The starting design was an 89-residue minibinder that laid a four-stranded sheet across a helical face of its target, a type II toxin-antitoxin system RelE/ParE family toxin from Myxococcota.

Target sequence: MRRRSADQVHYSEEAENDLFEIGVYTWSEWGEEQFVKYIALLRETCEDIIPHKYRLARSVPKRPELLRWRCERHVIFFRKVNDGFEIVRVLHDRMLPSNHL

Starting binder: MSERLLKIAKEYAEKMDSKIYVKVFRDKKTGNLVYAFYVPLKRKLKRPFDYGSDDVHEIRRIIFIFFPNREVAEKNLEKILEELLKALQ

Predicted complex (target, then binder):
């Protein structure tokens, strides 16, 4: 189960940049300990939780192929692909997705 | 960001067939400038990446490297990236 989830999750370049910016911001505001915890939580959600529970995810309005999953202050936008999942964006919950998707 | 650090990051990004994200930011708790590097791993490591440094954070196959100042970054970045490249091969 878990082995297949780890092998099936791909991150877009935009999502990689989103994660980097989140890491920098989190460290800048709250330091190393919070950075480690929060990045680990986001990665666990993307790689362990979403592949197991994606059928419970809500869709994005007007983009039915795009699914969203809230993780604390961020929303993970993702889609099912042939061999797993693609993480498309990881955006702060105050940002509307229409201009960032 | 120093020209030397950018040159090292570009060199290893090419060797790894990847991007290396780079930023200098101010840590609000300490007031120090932090030199940040992020290496997304596009493929599995073929050998353990066992670099014992407080500056390196490997979290579920992504590598963040945060240096407390420019001097530490210039001393250590190339060695860290070389060991990571070896672990990918």
């Amino acid at each position: 189960m878990r082995r297949r989830s780890a092998d099936q999750v791909h991150y877009s370049e935009e999502a990689e940049n989103d994660l980097f910016e989140i890491g920098v911001y989190t460290w800048s505001e709250w330091g190393e300990e919070q950075f480690v915890k929060y990045i680990a939580l986001l990665r666990e959600t993307c790689e362990d939780i979403i592949p197991h529970k994606y059928r419970l995810a809500r869709s994005v309005p007007k983009r039915p192929e795009l699914l969203r999953w809230r993780c604390e202050r961020h929303v993970i936008f993702f889609r099912k692909v042939n061999d797993g999942f693609e993480i498309v964006r990881v955006l702060h919950d105050r940002m509307l997705p229409s201009n960032h998707l | 960001m120093s020209e030397r650090l950018l040159k090292i990051a570009k060199e290893y990004a090419e060797k790894m067939d990847s991007k290396i994200y780079v930023k200098v930011f101010r840590d609000k708790k300490t007031g120090n400038l932090v030199y940040a590097f992020y290496v997304p791993l596009k493929r599995k490591l073929k050998r353990p990446f066992d670099y014992g440094s407080d500056d390196v954070h490997e979290i579920r196959r992504i590598i963040f490297i945060f240096f407390p100042n420019r001097e530490v970054a210039e001393k250590n970045l190339e060695k860290i990236l070389e060991e990571l490249l070896k672990a990918l091969q």

All structures and binding outcomes here were computed, and none came from an assay.

In the middle of the sheet, binder F25, A36, I59, F64 and F66 covered a hydrophobic patch formed by target F20, V24, W27, F35 and I39. Around it, binder Y21 and Y38 lay against target E16, and binder H57 hydrogen-bonded to target E32. Binder K23, K28, R60 and R61 formed salt bridges with target E21, E29, D48 and E47, respectively.

## Round 1: I59L/R60F

In silico, I59L/R60F lowered affinity for the target. Binder R60 had paired with target D48 and made a backbone hydrogen bond with target R43. The phenylalanine did neither, settling instead among target Y11, L19, I39, L42 and R43, while the leucine lost target A40. The new hydrophobic packing apparently did not repay these losses. The starting design remained the baseline.

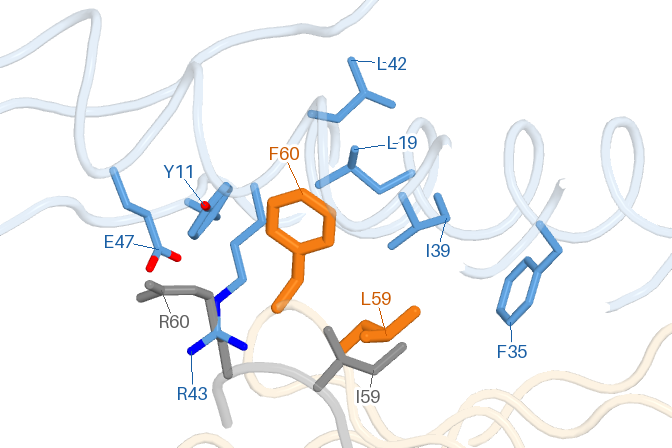
R60F and I59L near target Y11, I39 and R43, with the old binder laid onto the new pose, old side chains in gray, new ones in orange and target residues in blue. Throughout, dashed lines are the polar contacts of just the one model drawn; the description keeps to bonds found in a majority of the models.

## Round 2: K19H/V22I

Carrying K19H/V22I, the binder formed a weaker predicted interaction than the baseline. The original residues had only grazed target E13 and F20, and neither replacement held a contact. The binder shifted, and its Y21 left target E16, N17 and F20, suggesting an indirect cost.

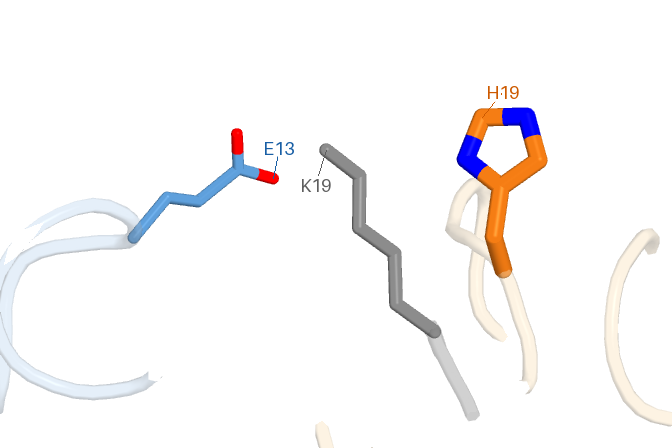
K19H beside target E13.

## Round 3: I62M/F64I/F66L

Against the baseline, I62M/F64I/F66L was predicted to bind far more weakly. Binder position 64 lost target F20 and I39, and position 66 lost target F35, although the methionine added a contact with target I39. The smaller aliphatic side chains probably could not span the patch as the two rings had.

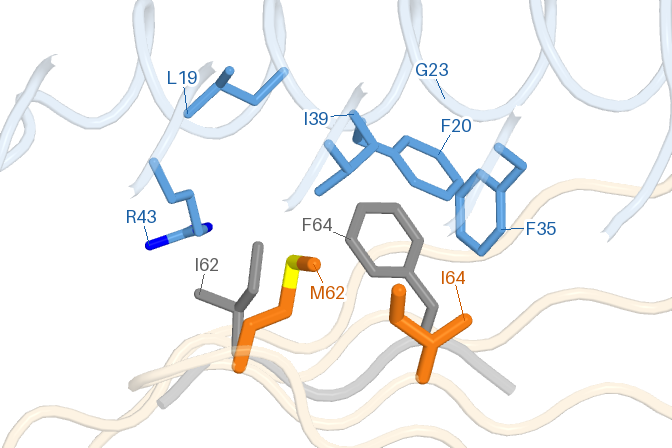
F64I and I62M with target F20, F35, I39 and R43.

## Round 4: A36D/I62L/F64W

A36D/I62L/F64W was computed to be strongly unfavorable. No reliable pose emerged, so new contacts could not be assigned. Binder A36 and F64 had both rested on target F20, where a buried charge or an oversized ring could plausibly disrupt packing.

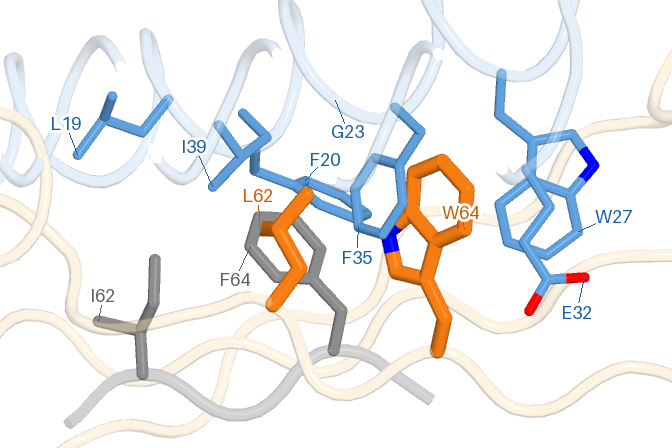
F64W and I62L laid onto the earlier design's pose, near target F20, W27, F35 and I39.

## Round 5: V22L/F25I/Y38W

In silico, V22L/F25I/Y38W lowered affinity sharply. Binder Y38 had hydrogen-bonded to target E16, whereas the tryptophan, lacking that hydroxyl, lay against target L19, F20 and I39. The other two positions kept their partners, making the lost bond a plausible contributor, though it was not isolated.

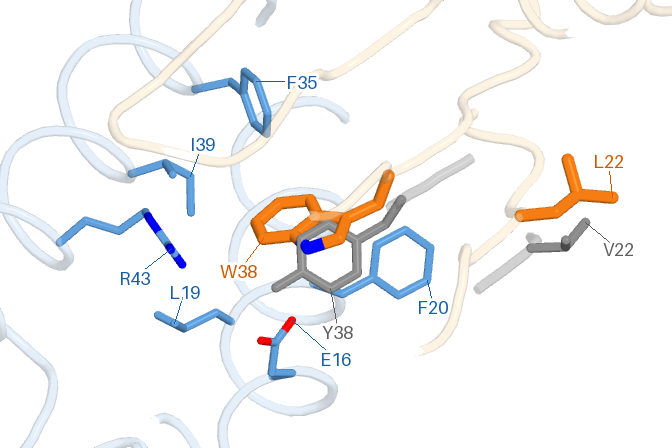
Y38W and V22L with target E16, L19, F20 and I39.

## Round 6: K28L/K44I/F64S

With K28L/K44I/F64S, the modelled interaction was far weaker than the baseline's, and the binder could not be placed with confidence. Leucine removed the charge that had paired with target E29, and serine removed the ring that had covered target F20, F35 and I39. Either loss may have mattered. Binder K44 had made no lasting contact.

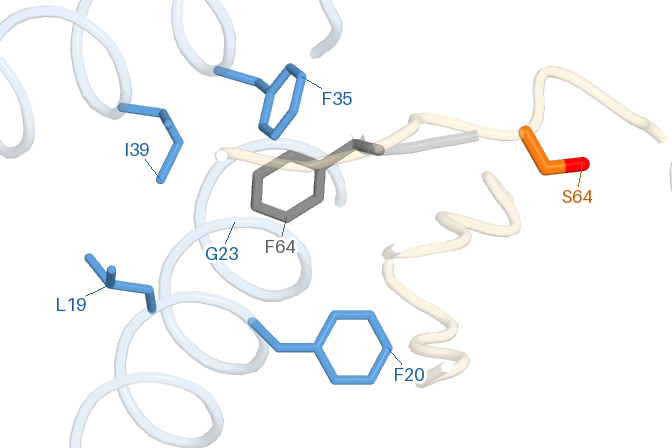
F64S laid onto the earlier design's pose, near target F20, F35 and I39.

## Round 7: K19P/I59V/R60K

The K19P/I59V/R60K variant was expected to bind more weakly than the baseline. In a shifted pose, the valine lost isoleucine's hold on target F35, I39 and A40, and the proline found no stable partner. The lysine merely brushed target Y11, so retaining a positive charge did not preserve the bridge to target D48 in this combination.

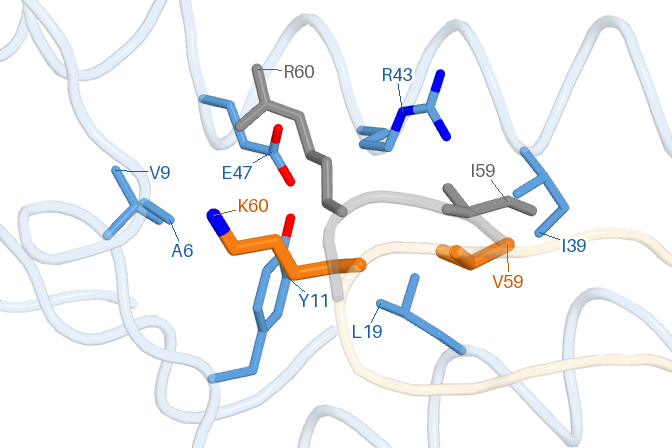
R60K and I59V near target Y11, I39 and R43, with the old binder laid onto the new pose.

## Round 8: H57Y/R60Y

H57Y/R60Y was computed to be favorable and became the baseline. Binder Y57 kept histidine's hydrogen bond to target E32 and its contacts with target W27 and F35, while adding packing against target E32 and V36. Binder Y60 gave up the bridge to target D48 but kept the backbone bond to target R43 and lay along target E44 and E47. Broader packing may explain the gain, though neither replacement was tested alone.

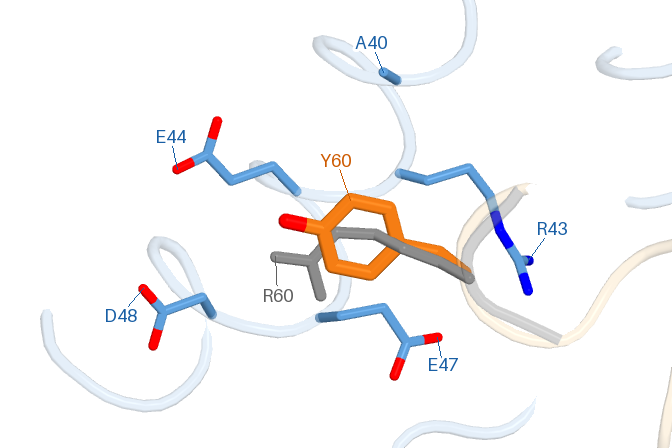
R60Y with target R43, E44, E47 and D48.

## Round 9: I59T/F64Y/F66I

In silico, I59T/F64Y/F66I greatly reduced affinity relative to the new baseline. The threonine withdrew from target F35, I39 and A40, and binder Y64 no longer reached target F20, while binder I66 kept its position's partners. Adding hydroxyls to this hydrophobic surface was probably costly. Hydrogen bonds to target E16 and R43 from binder Y38 and Y60 also disappeared.

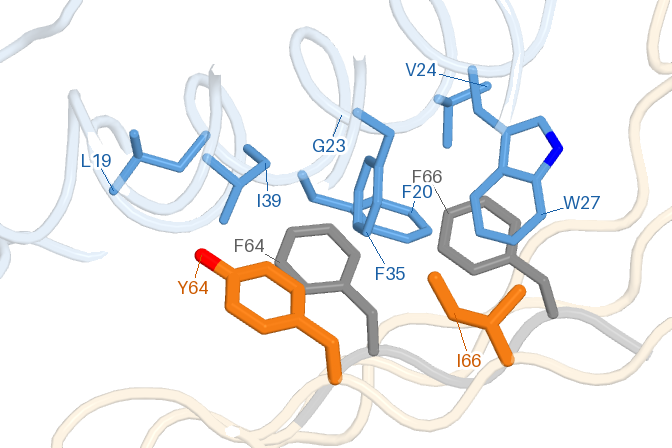
F64Y and F66I with target F20, W27, F35 and I39.

## Round 10: V22E/R61K

Carrying V22E/R61K, the binder had a much weaker predicted interaction than the baseline. The lysine lost arginine's salt bridge to target E47 and its hydrogen bond to the backbone of target V9. The glutamate, like valine, scarcely met target F20, but a charge there might have unsettled the binder's strand. The contacts could not apportion the cost.

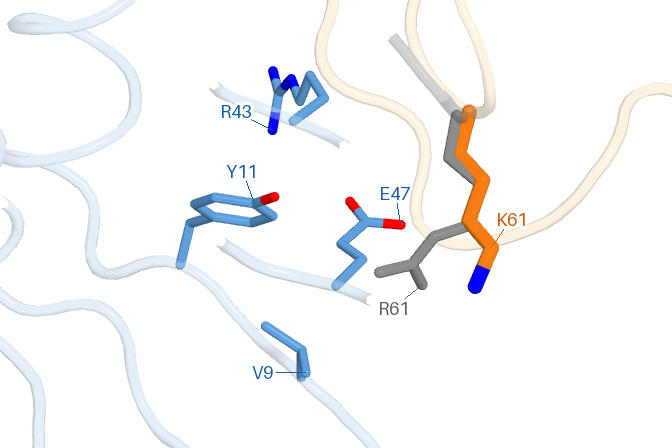
R61K with target V9, Y11, R43 and E47.

## Round 11: Y21I/R26T/I62Y

Compared with the baseline, Y21I/R26T/I62Y was predicted to bind more weakly. Binder I21 retained target F20 but lost target E13, E16 and N17, while binder T26 preserved the backbone bond to target S28. Binder Y62 gained hydrogen bonds to target R43 and E47, which apparently did not offset the missing ring at position 21 and binder Y60's lost backbone bond.

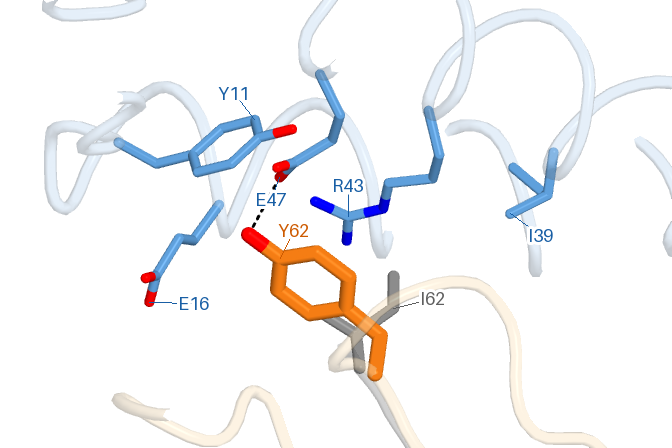
I62Y with target Y11, R43 and E47.

## Round 12: Y21K/F66L

Y21K/F66L was modelled as strongly unfavorable. Despite its complementary charge, the lysine lost tyrosine's contacts with target E13 and E16. The leucine lost target F35, as in round 3. Both sites seemed better served by a broad aromatic face.

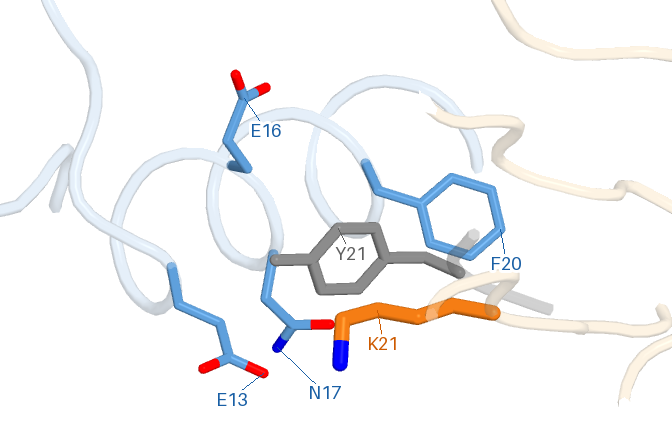
Y21K with target E13, E16, N17 and F20.

## Round 13: Y21F/Y60R/R61K

In silico, Y21F/Y60R/R61K raised affinity, and this variant, still carrying H57Y, became the baseline. Binder F21 traded a hydrogen bond to the backbone of target E13 for packing against that residue. The restored binder R60 bridged both target E47 and D48. Binder K61 gave up arginine's bonds to target V9 and E47, but also its close approach to the positive target R43.

Better charge placement may have helped, even as hydrogen bonds from binder residues 26 to 28 were lost. R61K had also appeared in round 10, so its own effect remained unclear.

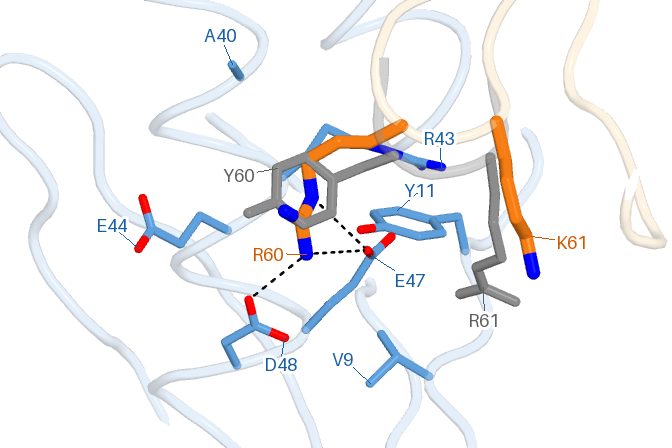
Y60R and R61K with target R43, E44, E47 and D48.

## Round 14: F25L/Y57I

With F25L/Y57I, the predicted interaction was weaker than that of the new baseline. The leucine lost target S28, and the isoleucine lost target V36 along with both the packing and the hydrogen bond to target W27. Shorter reach and the absence of a polar tip were likely causes.

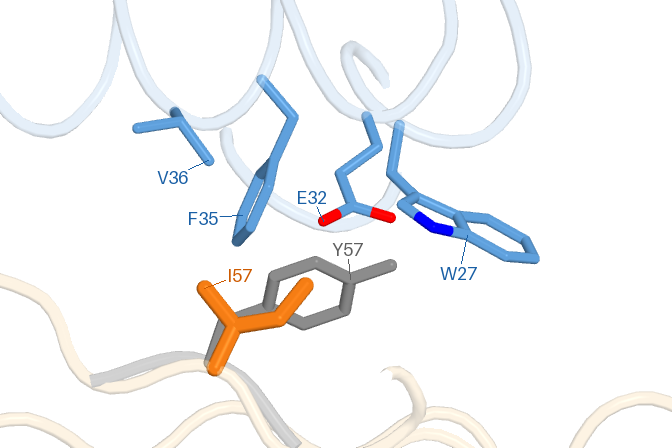
Y57I with target W27, E32, F35 and V36.

## Round 15: V22A/Y57V

Against the baseline, V22A/Y57V was expected to bind far more weakly. Binder V57 only skimmed target E32 and V36 and no longer reached target W27 or F35, while binder position 22 stayed marginal. This fitted a need for length at position 57, although alanine may also have weakened the sheet.

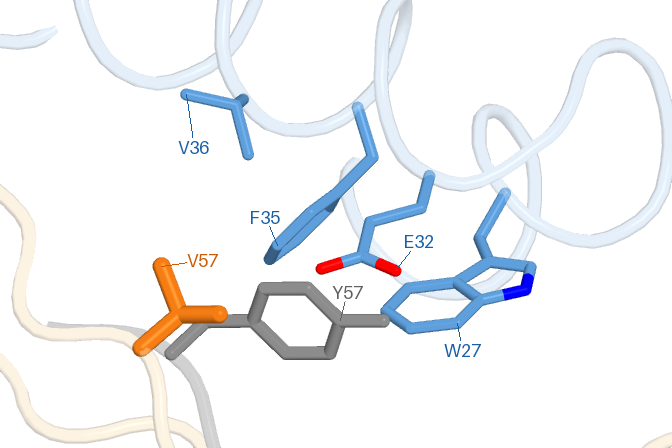
Y57V with target W27, E32, F35 and V36.

## Round 16: A36Q/P40K

A36Q/P40K was computed to be highly unfavorable. The lysine gained a salt bridge to target E16, but the glutamine replaced alanine's close fit against target F20 with glancing contacts. The binder moved, and its Y57 lost the hydrogen bond to target W27. There was probably too little room for glutamine.

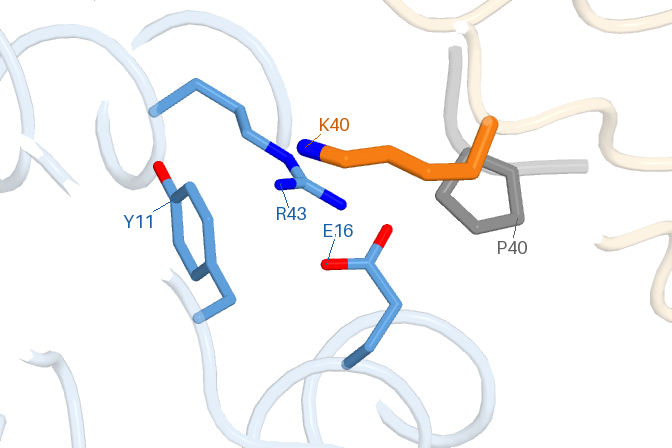
P40K with target Y11, E16 and R43.

## Round 17: V22S/Y57K/I62G

In silico, V22S/Y57K/I62G left affinity about the same, and the baseline was kept. Binder K57 lay along target F35 and V36 and formed a salt bridge with target E32, suggesting that a long chain with a charged tip could stand in for tyrosine. The glycine surrendered most contact with target R43, and the serine stayed peripheral. Hydrogen bonds from binder residues 26 to 28 returned, so gains and losses may have cancelled.

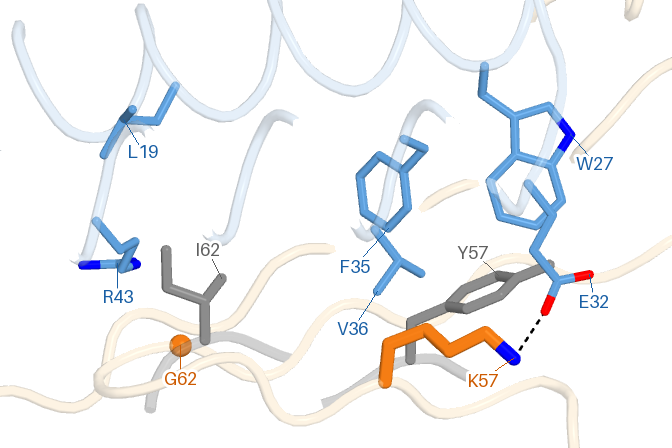
Y57K and I62G with target E32, F35, V36 and R43.

## Round 18: K19E/K23Y/R60Y

Carrying K19E/K23Y/R60Y, the binder had a far weaker predicted interaction than the baseline, and no dependable pose. The replaced residues had formed salt bridges with target E13, E21, E47 and D48. Since R60Y had been tolerated in round 8, the likelier cause was the wider loss of positive charge, including a reversal beside target E13.

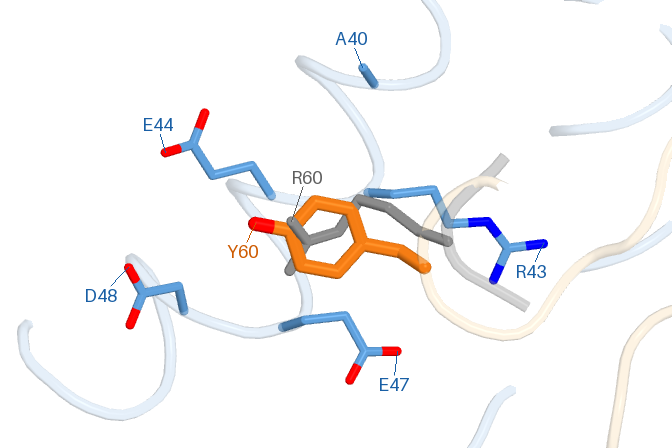
R60Y with target A40, R43, E44, E47 and D48.

## Round 19: K19L/D27N/R60L

Relative to the baseline, K19L/D27N/R60L was predicted to bind much more weakly. The leucines preserved packing against target E13, R43 and E44 but could not form the bridges to target E13, E47 and D48. The asparagine, like aspartate, hardly met target W27. This again pointed to charge pairing, although binder Y38 also lost its hydrogen bond to target E16.

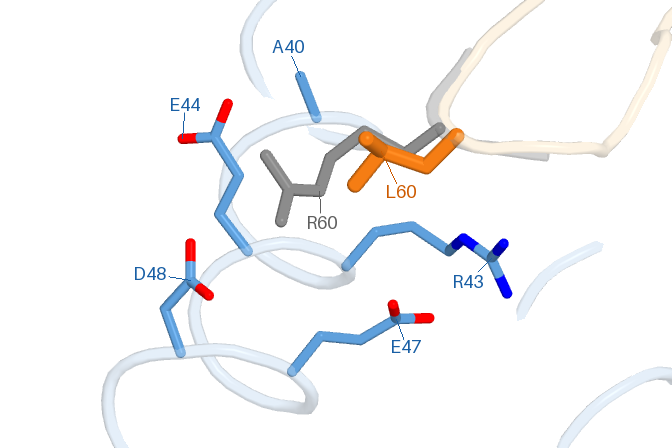
R60L with target R43, E44, E47 and D48.

## The final design

The best design was the round 13 variant, which differed from the start by Y21F/H57Y/R61K. It was predicted to bind far better than the starting design, with a confidently modelled interface.

Final binder: MSERLLKIAKEYAEKMDSKIFVKVFRDKKTGNLVYAFYVPLKRKLKRPFDYGSDDVYEIRKIIFIFFPNREVAEKNLEKILEELLKALQ

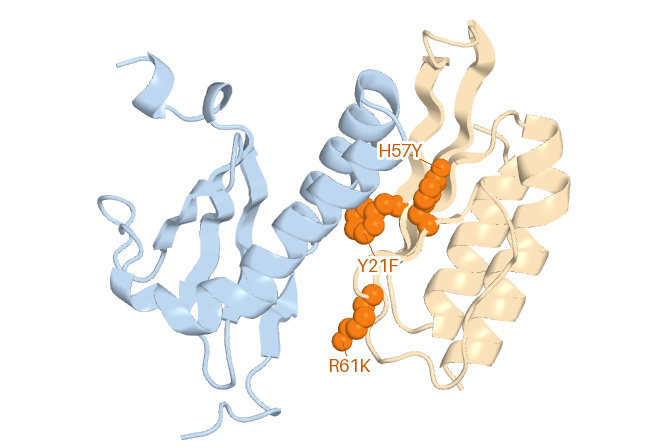
The whole final complex, with the target in pale blue, the binder in pale orange and the side chains of Y21F/H57Y/R61K as orange spheres.

## What the target wanted

The predictions favored a hydrophobic center, with binder F25, I59, F64 and F66 covering target F20, V24, W27, F35 and I39, and a small binder A36 leaving room for target F20. Beside it, they favored an aromatic ring at binder position 21 and a tyrosine at 38 to hydrogen-bond with target E16. Binder position 57 did best with a long, polar-tipped side chain, tyrosine or possibly lysine, that could pack against target F35 and V36 while bonding to target E32. At the acidic rim, the preference was for positive partners: binder K19, K23 and K28 for target E13, E21 and E29, and binder R60 for target E47 and D48.

Because replacements always came in groups, these preferences were inferences. The predictions argued against shrinking the central aromatics, adding polarity to the hydrophobic patch, enlarging binder position 36, putting a short branched residue at 57, or removing several positive charges from the rim at once.